The target was a CENP-V/GFA domain-containing protein from Pseudomonadota.

Target sequence: MPYSGSCACGAVTATIAGEPVAVRQCWCRQCQRMAAGSPTTNAMFATDDLELSGTLTTASYVAASGNTLTQSFCGACGTPVMGQSSARPQFRTLRLGFLDDAKDLTPTVAIWTDDAPSWAYIDPALETFPRQPPAPTNPSPIGRGSEPAKSAEG

Starting minibinder sequence: QTIQELKNRLLRIAQAIEDEETYRRAERLLERIRREVKERGEDEEDGDDIRILREFIERMWRKARQ

Modelled complex:
Amino acid sequence: MPYSGSCACGAVTATIAGEPVAVRQCWCRQCQRMAAGSPTTNAMFATDDLELSGTLTTASYVAASGNTLTQSFCGACGTPVMGQSSARPQFRTLRLGFLDDAKDLTPTVAIWTDDAPSWAYIDPALETFPRQPPAPTNPSPIGRGSEPAKSAEG
Amino acid sequence: QTIQELKNRLLRIAQAIEDEETYRRAERLLERIRREVKERGEDEEDGDDIRILREFIERMWRKARQ
Repeated sequence: MPYSGSCACGAVTATIAGEPVAVRQCWCRQCQRMAAGSPTTNAMFATDDLELSGTLTTASYVAASGNTLTQSFCGACGTPVMGQSSARPQFRTLRLGFLDDAKDLTPTVAIWTDDAPSWAYIDPALETFPRQPPAPTNPSPIGRGSEPAKSAEG
Repeated sequence: QTIQELKNRLLRIAQAIEDEETYRRAERLLERIRREVKERGEDEEDGDDIRILREFIERMWRKARQ
């Protein structure tokens, strides 16, 4: 099912042709600055699935990793639109508030929870990570003869 | 092929999972990505990407089986 997004004034719009790869909350300090003290809630999509219309205003900084992090928003109305990292050119992280029909998109993960203020409520059903999530510790089985280390459907 | 090109290919395959053969292809490609990330010593973002891609593959496979 395709998705769409629009800023508050309509100058920036998007269509997205695929399913979200992930829906997550981020509590890092930069996200809190953008969200006025809240986490961002984000739908991550493949870059190739995204078509944007209108002009985005951007702000970038270089993280300690050396990667450039870029935040994009509508310059006319201020609506946050998406984030991206030079390390992850295959993904764009759209802000749920920009999406037109996002009420059924449910986050399953919260990251950078070490930065969350003491008053924050983080739904205990979410999987949480204090910082960037690491690679899974148990890789997927490969080839014949391997037992799956997958879901409880086992 | 670069790790980014492999991730892009995996995303396309995962969007199209409709049978076990395609699911197995997606899983094999993810393991190739995991191996290449480990061998090259890539950024922490690669580890998060592997987790995200695995969960996406499994969700698309679960959806296809229903």

All structures and binding outcomes were computed, and none was measured experimentally.

## Mutant 1

The binder received E27->M + E39->A + E45->D + I50->V. E27 had hydrogen-bonded to target S140, E45 lay against target A87 and R88, and I50 against target P136; E39 had no stable contact. Predicted affinity was essentially unchanged, so the starting sequence remained the working design. M27 lost the hydrogen bond, D45 formed one with target Q132, and V50 still met P136, suggesting tolerant positions or offsetting effects.

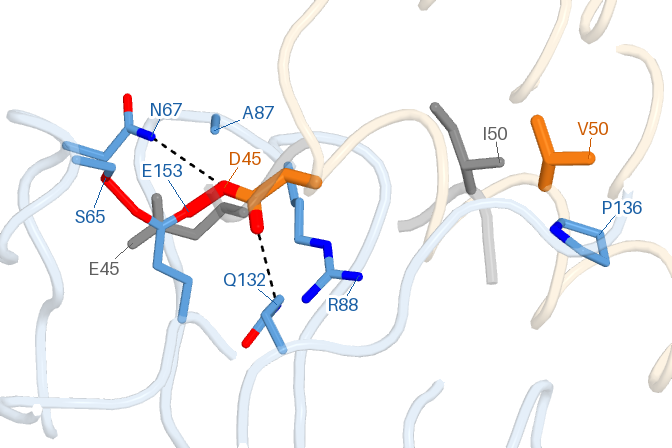
E45->D and I50->V near target A87, R88, Q132 and P136, with old side chains gray, new ones orange and target residues blue. Throughout, dashed lines are the polar contacts of just the one model drawn; the discussion ignores those that don't recur across predictions.

## Mutant 2

E31->Q + D48->N + L53->K altered binder D48, which formed salt bridges with target R24 and R88. E31 and L53 touched target I142 and F91, respectively. Predicted affinity fell sharply, and no reliable complex emerged. Neutralizing an acid between arginines and placing a charge beside an aromatic ring could both have contributed.

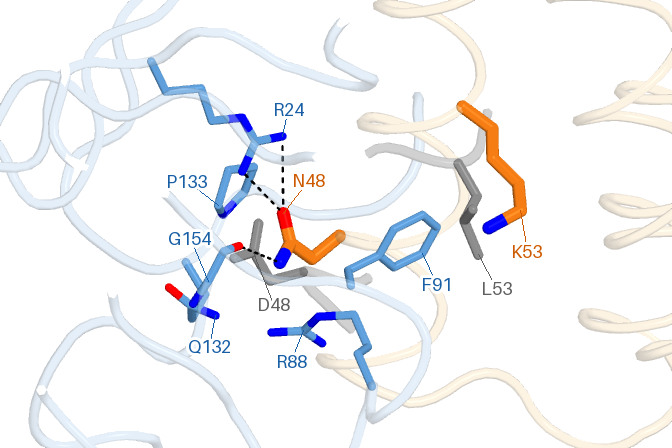
D48->N and L53->K with target R24, R88 and F91.

## Mutant 3

In L11->F + D48->S + R54->K, the arginine-paired D48 changed alongside L11, which rested on target V21, A46, Q90 and F91, and R54, which contacted target N138 and S140. The set was predicted to weaken binding greatly, leaving the binder's placement uncertain. Serine cannot form salt bridges, and phenylalanine may have crowded the leucine site.

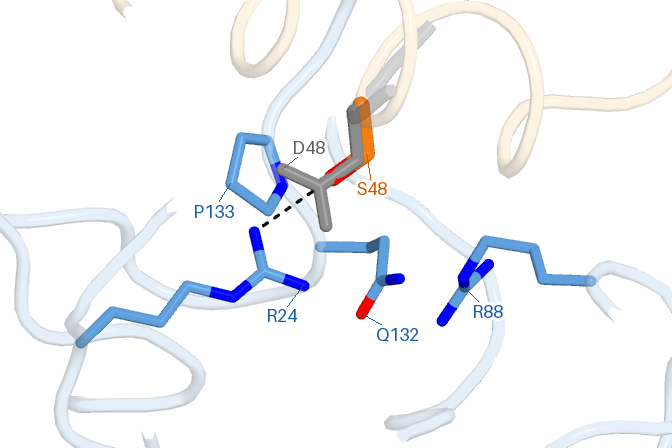
D48->S with target R24, R88, Q132 and P133.

## Mutant 4

L11->V + D49->V + I52->F changed L11 and neighbors around the same target patch. Binder D49 had a salt bridge to target R88 and a hydrogen bond to Q90, while I52 sat against target V21, R24 and M44. Predicted affinity decreased. F52 reached target A22 and F91, but V11 retained only F91 and V49 lost its polar bonds, losses that the larger ring apparently did not repay.

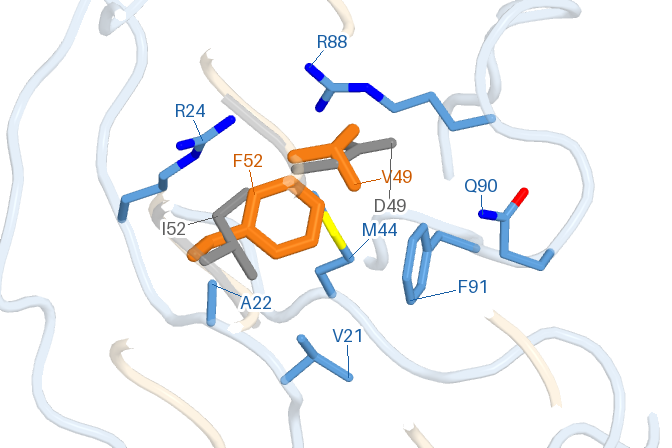
I52->F and D49->V with target V21, M44, R88 and F91.

## Mutant 5

Next came E31->K + R51->Q + E55->L + R62->H. Binder R51 paired with target E127, lay against F129 and P136, and hydrogen-bonded to the P134 backbone. Binder E55 was near the like-charged E127, E31 touched target I142, and R62 had no steady partner. The modelled binding weakened. The binder shifted, Q51 only grazed E127 and F129, and K31 lost contact. Losing arginine's charge and reach probably outweighed any relief of repulsion at position 55.

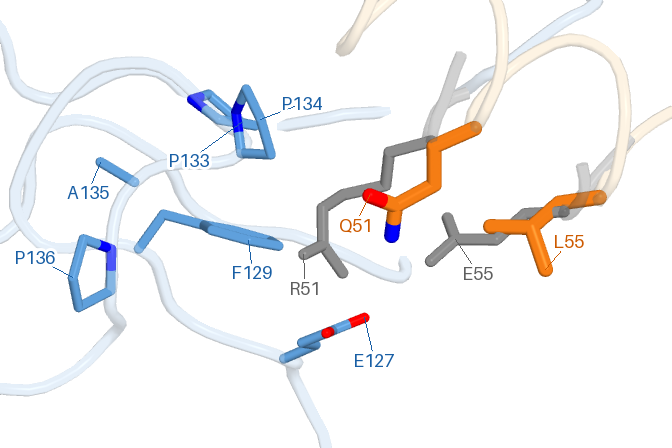
R51->Q and E55->L with target E127, F129 and P136.

## Mutant 6

L11->M + F56->P + K63->N replaced L11 and F56, both touching target V21, and K63, the salt-bridge partner of target E19. A large decrease in predicted affinity followed, without a dependable binding geometry. Proline likely disrupted the binder's third helix, and asparagine could not preserve the charge pair.

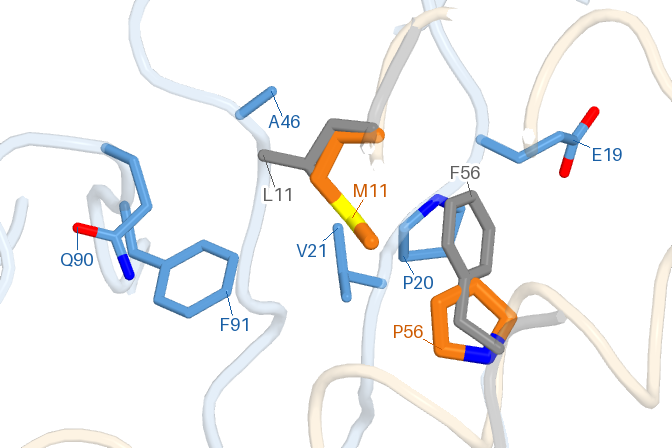
L11->M and F56->P, overlaid on the working design's pose, with target V21, A46 and F91.

## Mutant 7

Q15->M + Y23->S + E27->Q + I52->D involved Q15, hydrogen-bonded to the target E19 backbone, the noncontacting Y23, E27 at target S140, and I52 at target V21 and M44. Binding was predicted to be far weaker, and the pose was unresolved. Burying aspartate against nonpolar side chains was a plausible cause.

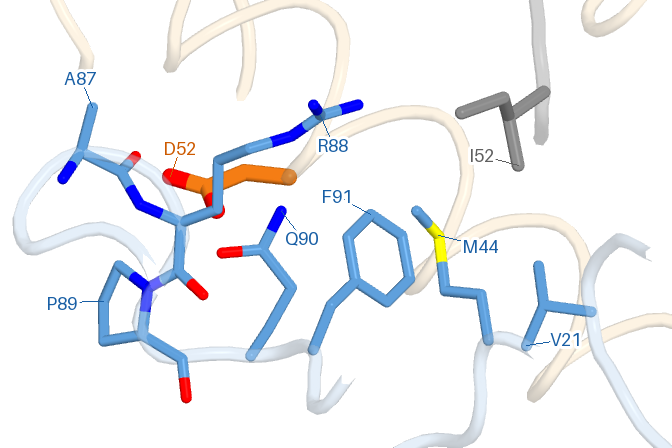
I52->D, overlaid on the working design's pose, with target V21, M44 and F91.

## Mutant 8

Q4->K + E27->D + E31->S + E44->Q addressed the interface edge, where Q4 touched target P89, E27 and E31 met target S140 and I142, and E44 brushed target Q132 and P133. Predicted affinity stayed about level, and the working design was retained. Despite a shifted pose, K4 kept P89 and D27 kept the S140 bond while reaching I142, which S31 left. These peripheral sites seemed to accept other polar residues.

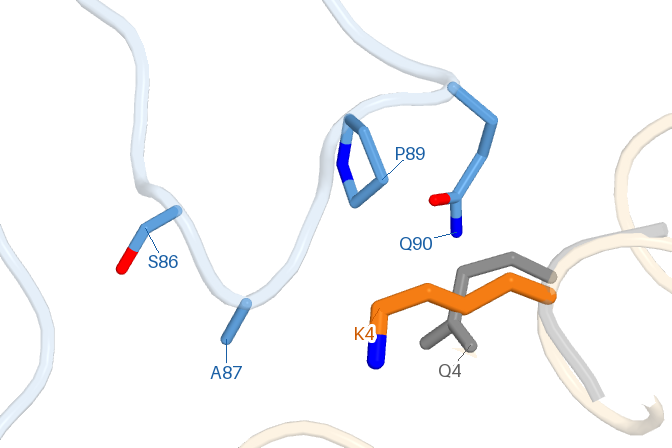
Q4->K with target P89 and Q90.

## Mutant 9

The replacements were Q4->K + Q15->K + R24->D + D43->E. Q4 had touched target P89, Q15 target G18 and E19, and D43 had hydrogen-bonded to target N67; binder R24 had no stable contact. This combination was predicted to weaken binding. K4 stayed on P89, E43 lost N67, and K15 traded its contacts for a salt bridge to target D49. That pair may have been a poor substitute for glutamine's backbone hydrogen bond.

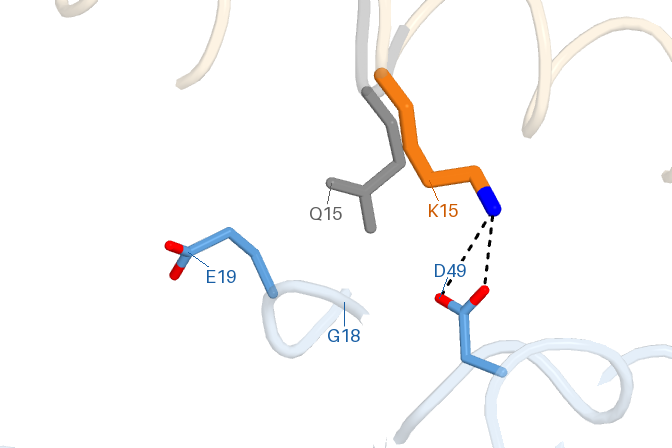
Q15->K with target G18, E19 and D49.

## Mutant 10

E18->P + D43->S + G47->Q changed the noncontacting loop residue E18, D43 at target N67, and G47, whose backbone hydrogen-bonded to that of target A135. Predicted affinity increased, and this mutant became the working design. Q47 lay against target P134 and A135 and bonded to the A135 backbone, while P18 and S43 made no lasting contact. Glutamine's added surface and greater helix propensity may have helped, as might a proline-stiffened loop, but the effects were not separated.

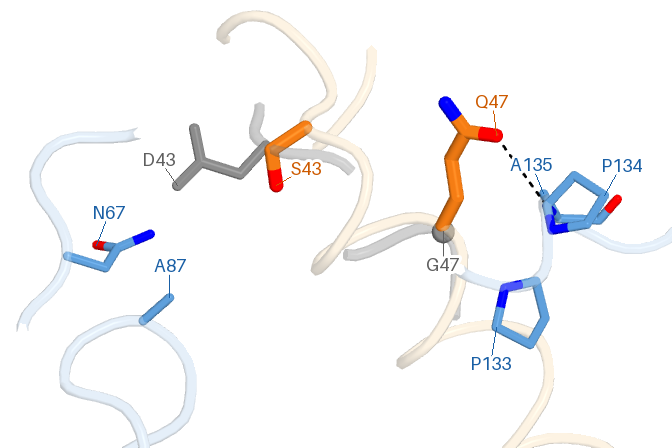
G47->Q and D43->S with target N67, P134 and A135.

## Mutant 11

The new working design received Q15->K + E42->F + E44->I + I52->E. Q15 now bonded to target E19 and D49, E42 skimmed target A135, E44 touched target Q132, and I52 still met target V21 and M44. Predicted affinity dropped steeply, with no credible pose. As in mutant 7, an acid at position 52 probably suited the nonpolar patch poorly.

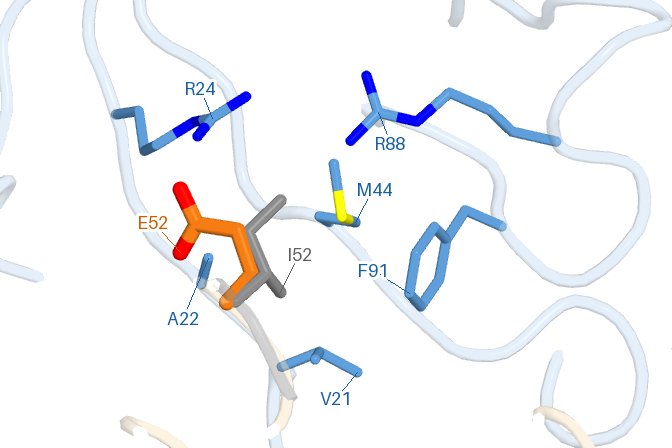
I52->E, overlaid on the working design's pose, with target V21, R24 and M44.

## Mutant 12

E45->M + I52->Y + E55->N replaced E45 beside target A87 and R88, I52 at target V21 and M44, and E55 near target E127. The mutant was predicted to bind much more weakly and could not be placed reliably. Tyrosine may have been too bulky and polar for the isoleucine site.

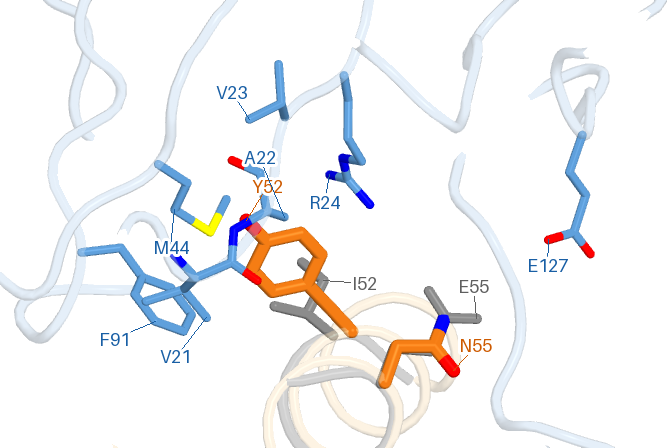
I52->Y and E55->N, overlaid on the working design's pose, with target V21, M44 and E127.

## Mutant 13

Q15->N + R51->H + M60->F altered Q15 and M60, both contacting target E19, and R51, paired with target E127. Predicted affinity decreased markedly. In a shifted pose, H51 kept target F129 and P136 but lost the salt bridge and P134 backbone bond, and N15 and F60 left E19. The shorter side chains at 15 and 51 apparently could not reach their partners.

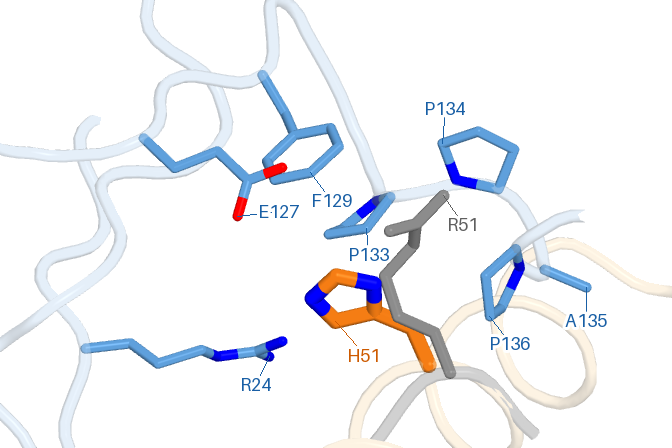
R51->H with target E127, F129, P134 and P136.

## Mutant 14

In Q4->I + K7->R + L30->V + D48->Q, the original Q4 and K7 touched target Q90, L30 had no steady partner, and D48 bridged target R24 and R88. The changes were predicted to weaken binding severely, and no trustworthy pose resulted. Like asparagine and serine, glutamine at 48 lacked the negative charge that the arginines seemed to require.

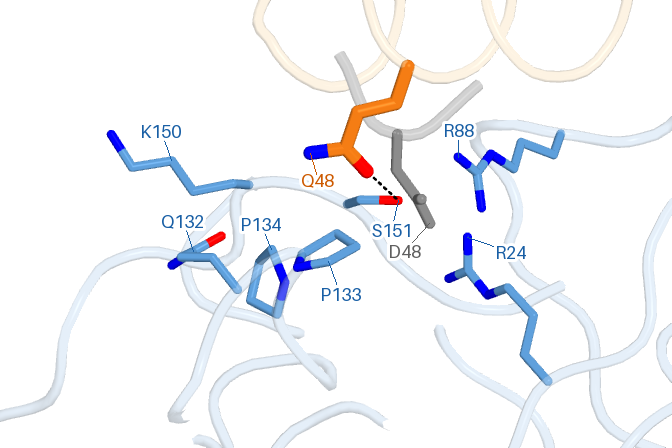
D48->Q with target R24, R88 and Q132.

## Mutant 15

Y23->F + Q47->V + R54->Q + M60->R changed the noncontacting Y23, Q47 at target P134 and A135, R54 at target P136, and M60 at target E19. Predicted affinity declined. V47 met P134 and P136 without the A135 hydrogen bond, Q54 lost contact, and R60 scarcely reached E19. Binder R51 also lost P134 and P136, suggesting a looser hold on this proline-rich loop.

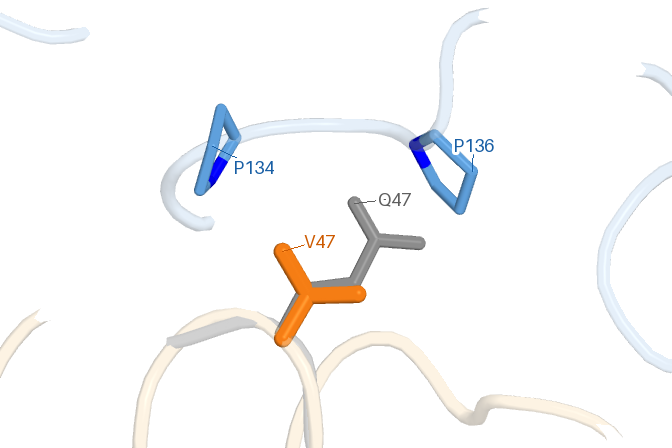
Q47->V with target P134 and P136, the earlier binder overlaid on the new pose.

## Mutant 16

E39->A + E42->N + E45->D + R54->H replaced the noncontacting E39, E42 near target A135, E45 at target A87 and R88, and R54 at target P136. The set was predicted to strengthen binding and became the working design. D45 added a hydrogen bond to target Q132, H54 lay against target P136 and P139, and binder R34 bonded to the P136 backbone; A39 and N42 had no stable contacts. Histidine's ring may have suited the prolines, although no single replacement could be credited.

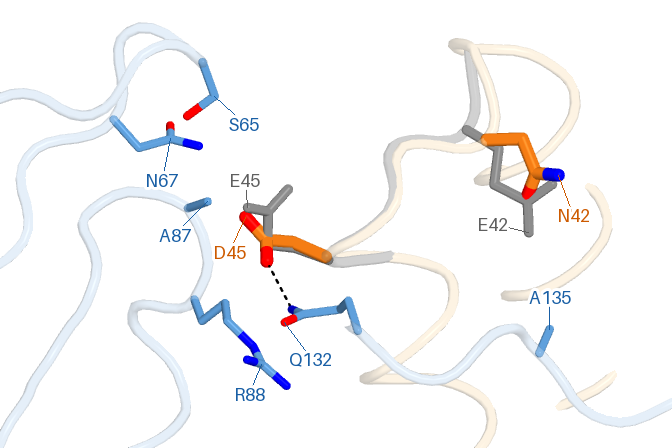
E45->D and E42->N with target A87, R88, Q132 and A135.

## Mutant 17

Y23->H + R34->M + K63->M altered Y23, now against target I142, R34 at the target P136 backbone, and K63, paired with target E19. Predicted affinity was far lower, and the complex was poorly defined. Methionine could reproduce neither the hydrogen bond nor the salt bridge, which may explain the loss.

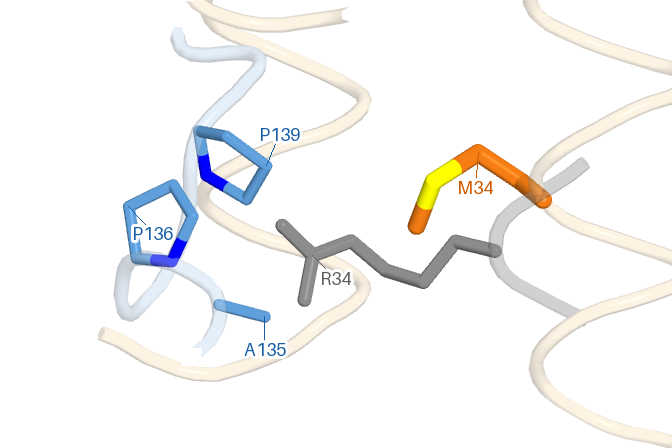
R34->M, overlaid on the working design's pose, with target A135, P136 and P139.

## Final design

Mutant 16 was the best overall, with a confidently modelled interface and higher predicted affinity than the start. It carried E18->P + D43->S + G47->Q from mutant 10, together with E39->A + E42->N + E45->D + R54->H.

Final sequence: QTIQELKNRLLRIAQAIPDEETYRRAERLLERIRREVKARGNSEDDQDDIRILHEFIERMWRKARQ

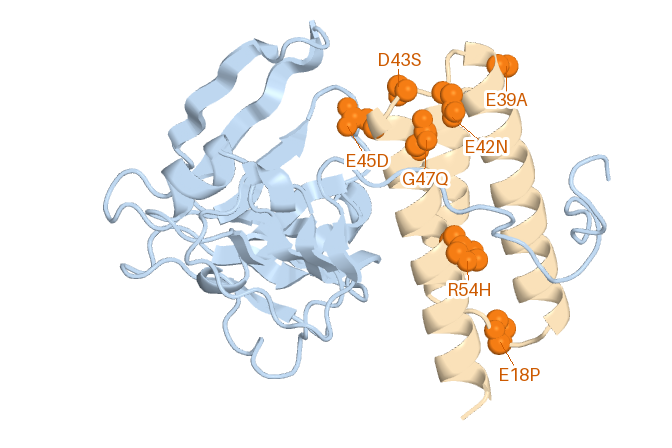
The final complex, with the target pale blue, the binder pale orange and side chains differing from the start as orange spheres.

## What the predictions favored

Because replacements were always combined, preferences at individual positions remained inferences. The binder's third helix carried most of the interface. The predictions favored aspartates at 48 and 49 facing the target's R24 and R88, arginine at 51 reaching target E127, and medium-sized aliphatic residues, L11 and I52, on the target patch around V21, M44 and F91. Binder Q15 and K63 supplied a hydrogen bond and a positive charge at target E19. Along the target's proline-rich loop, the favored design used Q47 and R34 to bond to the backbone and H54 to cover prolines.

Binder positions 4, 27, 31 and 44 tolerated some polar substitutions. The predictions argued against neutralizing D48, shortening R51 or Q15, removing the charge of K63, placing acidic or aromatic residues at 52, or putting proline within the third helix.